# Designing a minibinder for a DUF3850 domain-containing protein

Our target is a DUF3850 domain-containing protein.

Target sequence: MKTVTKKIDTIWFENILAGRKKFELRLADFDIAEGDILRLEEWVGDGAERKFTGRYLEKQITYLRKIDLKDWVNKQPELLDKGMYVLQFE

Starting binder sequence: MESEEDKEKLEMFLKQFKEILEDMKKRGVSKEAQKSFIDAVEEMLKKYGLPPDLVEELRKMVE

Backbone model:
Amino acid sequence: MKTVTKKIDTIWFENILAGRKKFELRLADFDIAEGDILRLEEWVGDGAERKFTGRYLEKQITYLRKIDLKDWVNKQPELLDKGMYVLQFE
Amino acid sequence: MESEEDKEKLEMFLKQFKEILEDMKKRGVSKEAQKSFIDAVEEMLKKYGLPPDLVEELRKMVE
Repeated sequence: MKTVTKKIDTIWFENILAGRKKFELRLADFDIAEGDILRLEEWVGDGAERKFTGRYLEKQITYLRKIDLKDWVNKQPELLDKGMYVLQFE
Repeated sequence: MESEEDKEKLEMFLKQFKEILEDMKKRGVSKEAQKSFIDAVEEMLKKYGLPPDLVEELRKMVE
């Protein structure tokens, strides 16, 4: 079991905190598996002004699926190469 | 939306989300969680500048 840290904006952080948001769809450029912990840090601001607020959530991944995004040519080359994780947590 | 080709690729892509939703139903995932999944797909579509109303077909599957 490992912990993977990702940044999240305040709106989505609040929805997860309230139990309204139970899924994250993320570019599959990192390793994660069912049973691992997703640590979501609330970050605010844009560009160079972006900073951690000090709030975070830790959610265990209860379901994971990786989507193949083949044929998304010319717009999102990273999505074509890596695909997307569908991550569920409670 | 930039082209008809882009729409076709999005429809193929939506097929994968429909398959995930069907799998959730088989696994006994709650309707609330299914709706949360569709909201996350909508969020992702907005993030990449894609029409979020593409999820309407998915929402029909949860009613």

Every structure and outcome here is a computed prediction, plausible but untested by experiment.

## The contacts at target K21 and I67

The first trial compares E43I with the template, our best design so far, which for now is the starting binder. Its predicted binding is far worse. Binder E43, on helix 2, rests against target W12 and forms a salt bridge with K21, though it also lies near the target's like-charged E24. With isoleucine, the binder cannot be placed reliably. Losing the salt bridge plausibly costs more than relieving the repulsion gains.

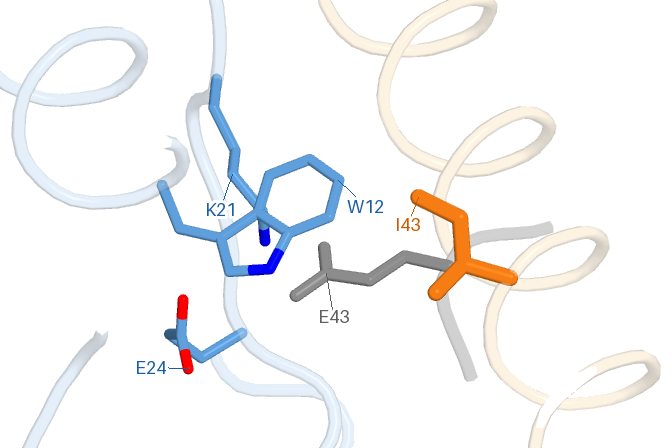
E43I beside target W12, K21 and E24, with the old side chain in gray, the new one in orange and target residues in blue. Dashes in these pictures mark polar contacts in a single prediction; a bond that most other predictions lack is treated as absent in the text.

Next, on helix 1, F17M is predicted to weaken binding. The ring of binder F17 spans target L25 and I67, whereas methionine reaches only I67. Binder Q16 also loses its packing against I67, while binder V41 picks up L25. In this template, the slimmer side chain seems to cover the hydrophobic patch less well.

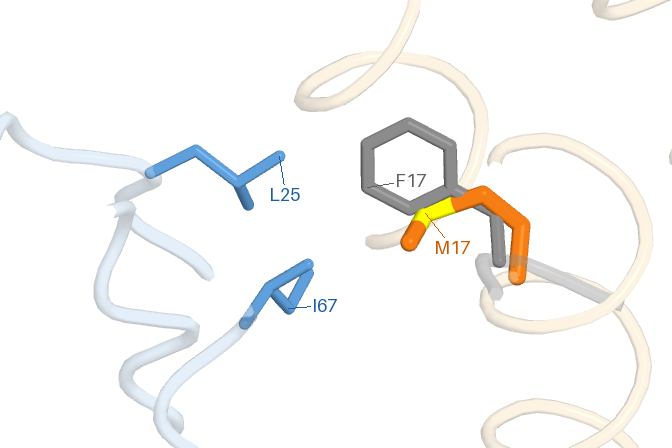
F17M with target L25 and I67.

Back on helix 2, E43N is likely to be highly detrimental to binding. Asparagine is polar, but it is shorter than glutamate and has no charge to pair with target K21, and again no dependable complex emerges. Taken with E43I, this suggests that the position needs glutamate's charge, its reach, or both.

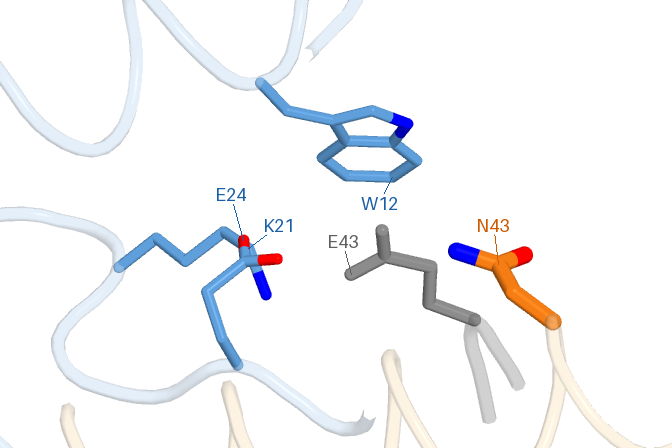
E43N with target W12, K21 and E24.

## The binder's N-terminus and the target's exposed backbone

For E2N, we expect essentially no effect on affinity. This binder loop position makes no lasting contact with the target as either glutamate or asparagine. Elsewhere, binder V41 meets target L25 without apparent benefit, and we keep the template.

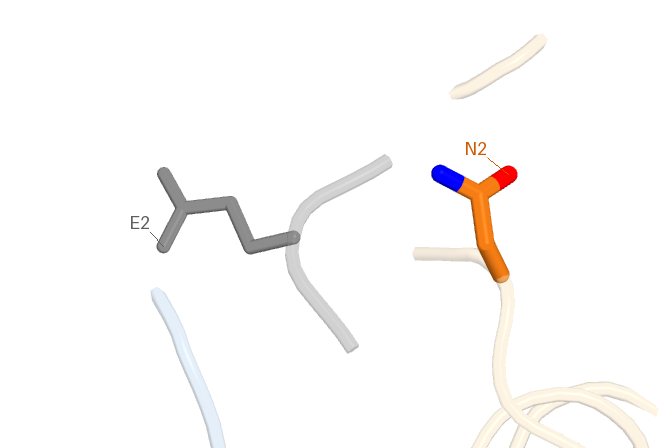
E2N, with the old binder laid onto the new pose and no target residue close enough to draw.

Now we weigh K9Y against the template, and its modelled binding is worse. Binder K9, on helix 1, lies along target D71 and W72 and donates a hydrogen bond to the D71 backbone. Tyrosine leaves the binder's placement uncertain. Perhaps a rigid ring cannot follow the surface and deliver that bond as flexible lysine does.

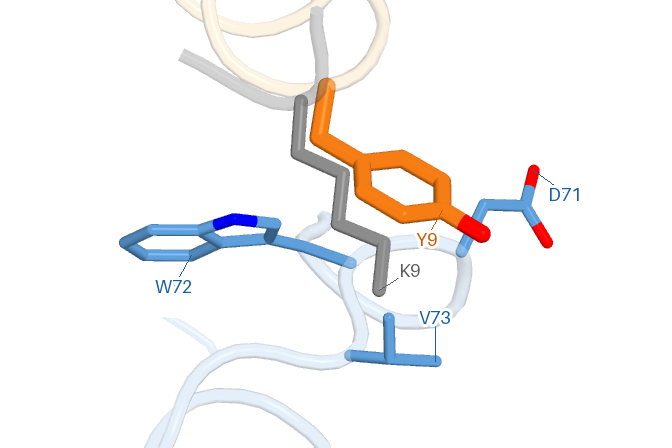
K9Y with target D71, W72 and V73.

In our calculations, S36N is predicted to weaken binding sharply. Binder S36, on helix 2, hydrogen-bonds to the backbone of target K22. Asparagine can form hydrogen bonds too, yet it gives no trustworthy bound structure. The helix may lie so close to the target here that only a short side chain fits.

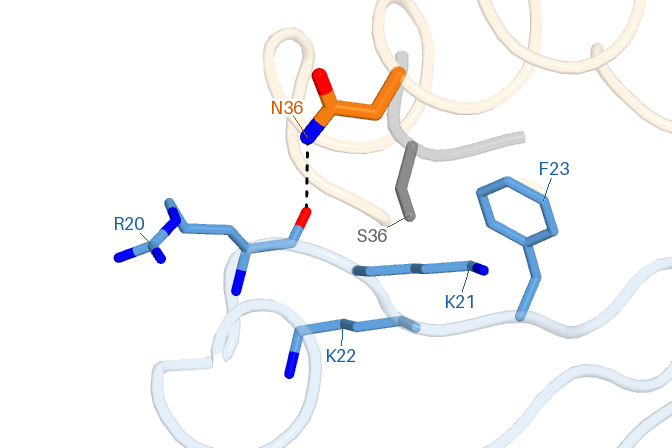
S36N with target R20, K21, K22 and F23.

## Around target F23 and the loop after helix 2

M24L is likely to be highly beneficial for binding. On helix 1, binder M24 touches target F23, and leucine keeps that contact while adding Y63. Other contacts appear as well: binder I20 with target V86, binder D23 with target Y63, and binder V41 with target L25. Branched, less flexible leucine probably fits the two aromatic rings better and helps seat the helix. We carry M24L forward in the new template.

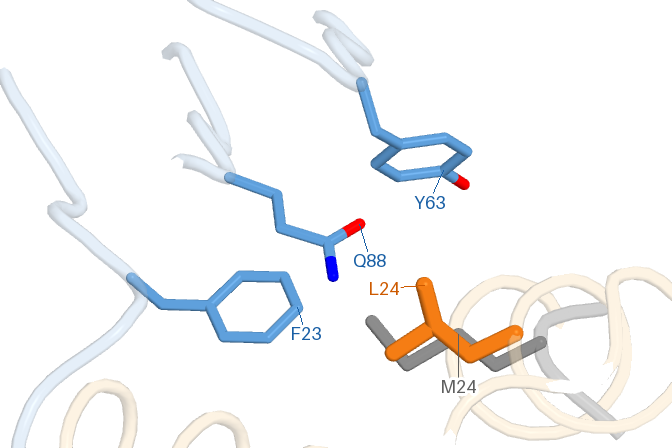
M24L with target F23, Y63 and Q88.

From G49H, no real effect on affinity is expected. In the binder loop after helix 2, neither glycine nor histidine holds a steady contact with the target. Binder K9 loses its packing against target W72, apparently at little cost. We keep glycine.

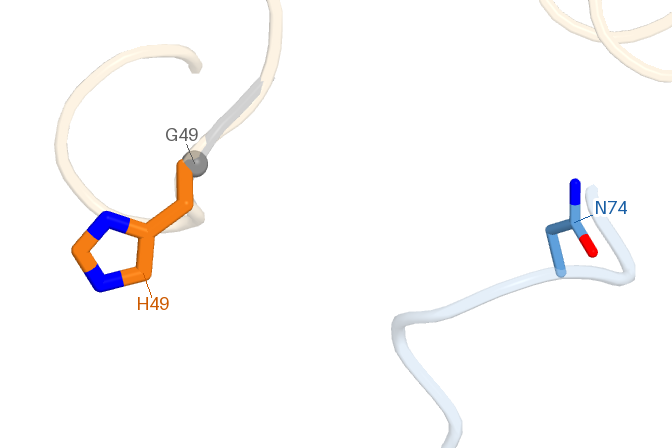
G49H with target N74.

Set against the template, A40I has far worse computed binding. The methyl group of binder A40, on helix 2, sits against target F23, and with isoleucine no convincing complex forms. Although the surface is hydrophobic, alanine probably fills the available room already, so a branched side chain would push the helix away.

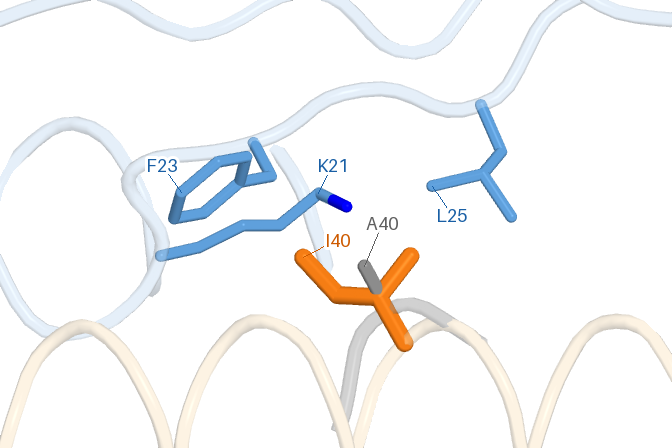
A40I with target K21, F23 and L25.

## Along helix 1

Our screen predicts that F17W weakens binding. Tryptophan touches target L25 and I67, just as phenylalanine does, but contacts disappear along the helix. Binder K9 and L10 both lose target W72, and binder I20 loses target V86. The larger ring may keep its own partners by displacing its neighbours.

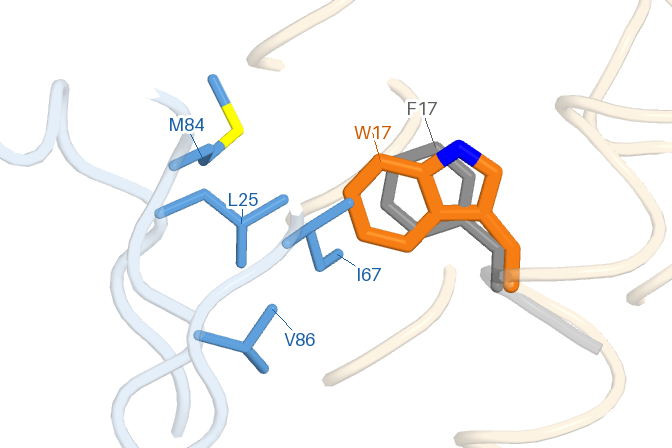
F17W with target L25, I67, M84 and V86.

F17M, now tried on the template carrying L24, is likely to be neutral for binding. Methionine again keeps target I67 and gives up L25, while binder I20 and D23 lose their packing against target V86 and Y63, respectively. The same change was predicted to hurt earlier, so its cost seems to depend on binder position 24, though the contacts do not show why. F17 stays.

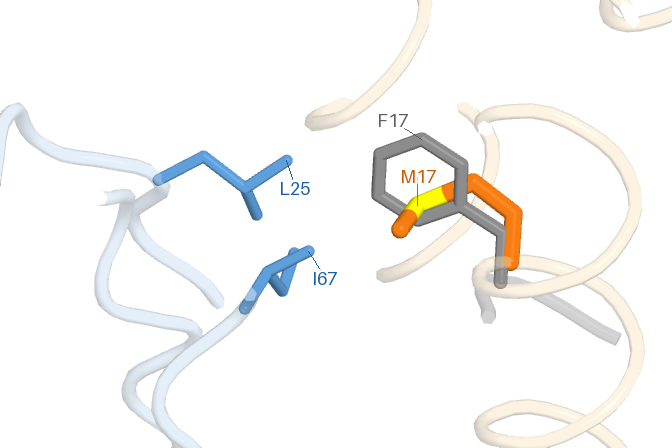
F17M with target L25 and I67.

The expected effect of I20Y on affinity is strongly detrimental. Binder I20 nestles among target Y63, R65 and V86, and the tyrosine variant finds no well-defined position on the target. A long ring with a polar tip is probably too much for a site that accommodates a compact aliphatic group.

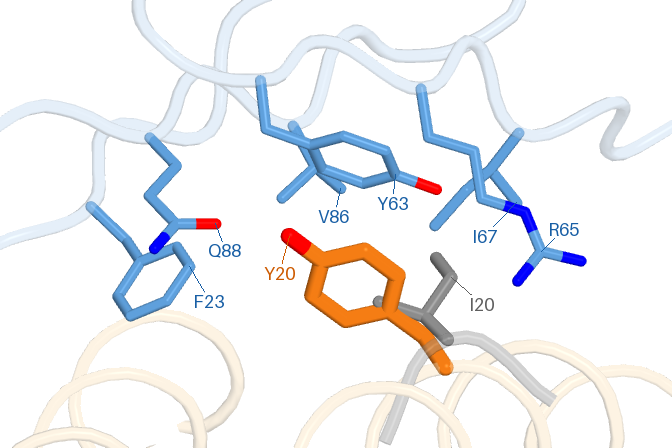
I20Y with target F23, Y63, R65, I67, V86 and Q88.

When we compare L10V with the template, predicted binding is about equivalent. Binder L10 leans on target W72, which the shorter valine only grazes. Close packing from this particular position therefore seems dispensable, but with nothing gained we retain leucine.

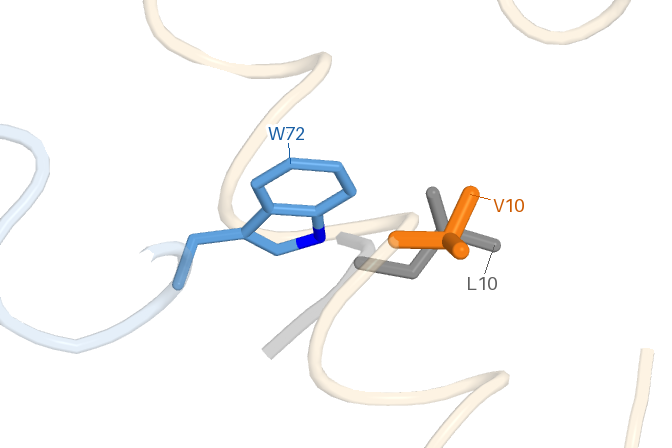
L10V with target W72.

In the calculations, R27L is predicted to weaken binding. Both arginine and leucine at this binder position lie against target Y63, and the variant even gains a salt bridge between binder D23 and target R65. The contacts do not explain the result. Arginine's charge or length may contribute something that leucine cannot.

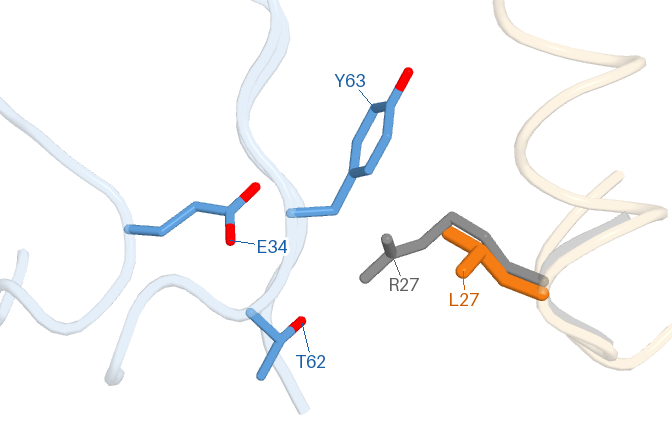
R27L with target E34, T62 and Y63.

Relative to the template, F13L is likely to be beneficial for binding. Binder F13 contacts target L69 and V73 in this template, while leucine only brushes I67, L69 and W72. Elsewhere, binder K9 gains a hydrogen bond to the target D71 backbone, binder D23 replaces E19 as the salt-bridge partner of target R65, and binder V41 loses target L25. One reading is that removing the bulky ring lets the helix settle into better polar contacts. F13L joins M24L in the template.

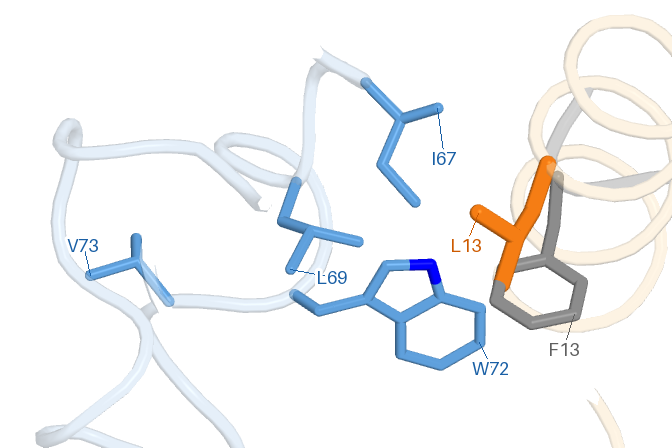
F13L with target I67, L69, W72 and V73.

## The contacts at target K22 and W72

For S36Y, we expect a severely detrimental effect on affinity. Binder S36 makes its hydrogen bond to the target K22 backbone, but with tyrosine the bound arrangement is unresolved. Both an amide and a hydroxyl-bearing ring have now fared badly here, which supports the idea that space is tight.

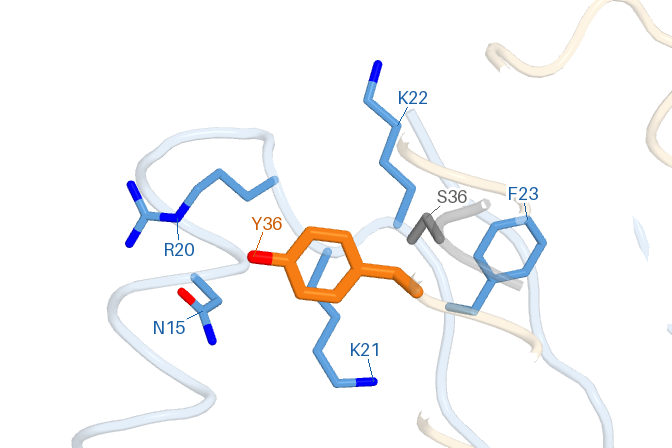
S36Y with target N15, R20, K21, K22 and F23.

Judged against the template, D6E has much the same modelled binding. Near the start of helix 1, binder D6 forms a salt bridge with target K75, whereas the longer glutamate rests against target W72. Binder Q16 also loses its packing against target I67. These exchanges appear to balance, and D6 stays.

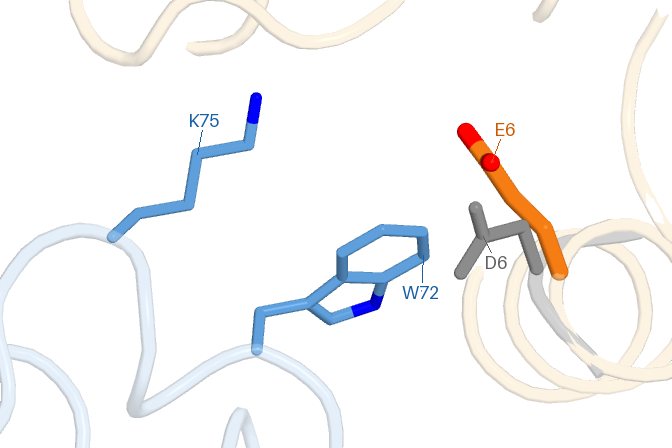
D6E with target W72 and K75.

In our screen, L10M is predicted to leave binding about unchanged. Methionine takes over leucine's contact with target W72. Binder F17 gains packing against target L25, binder E43 hydrogen-bonds to target W12, and binder Y48 reaches target L27. The added contacts bring no clear predicted advantage, so we keep L10.

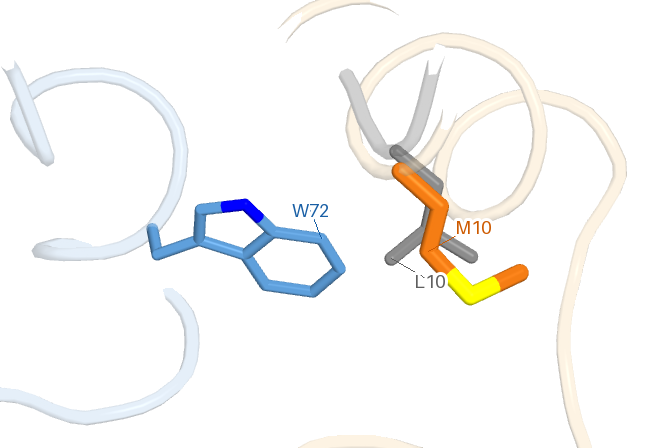
L10M with target W72.

## The whole interface

The best design carries F13L and M24L. Its predicted binding is far better than that of the starting binder, and its interface is modelled with confidence.

Final binder sequence: MESEEDKEKLEMLLKQFKEILEDLKKRGVSKEAQKSFIDAVEEMLKKYGLPPDLVEELRKMVE

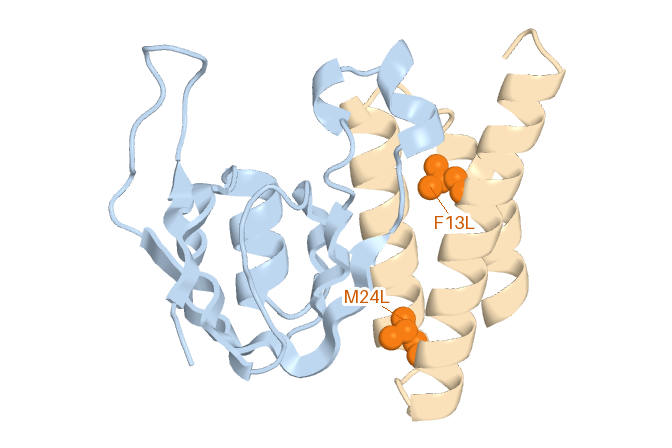
The final complex, with the target in pale blue, the binder in pale orange and the changed side chains, L13 and L24, as orange spheres.

So what does this target want from a binder? The predictions favor a hydrophobic face with carefully sized side chains. On helix 1, binder L24 spans target F23 and Y63, binder I20 fits among target Y63, R65 and V86, and binder F17 covers target I67. Leucine is preferred to phenylalanine at binder position 13, while position 10, beside target W72, accepts leucine, valine or methionine. On helix 2, binder A40 supplies a small side chain against target F23. Binder F37, M44 and Y48 extend the face across target F23, V86, L25, M84 and L79, although no trial tests them.

Around that face, the predictions favor keeping particular polar residues: glutamate at binder position 43 for target K21, serine at 36 for the target K22 backbone, lysine at 9 for the target D71 backbone, and arginine at 27 beside target Y63. In the final model, binder D6 and D23 also pair with target K75 and R65, and binder Q16 hydrogen-bonds to the target D68 backbone.

The predictions argue against extra bulk at binder positions 17, 20, 36 and 40, and against trading the charged residues at 9, 27 and 43 for neutral ones. They favor side chains that let both helices sit comfortably on the target, even when that means a smaller residue with fewer contacts of its own.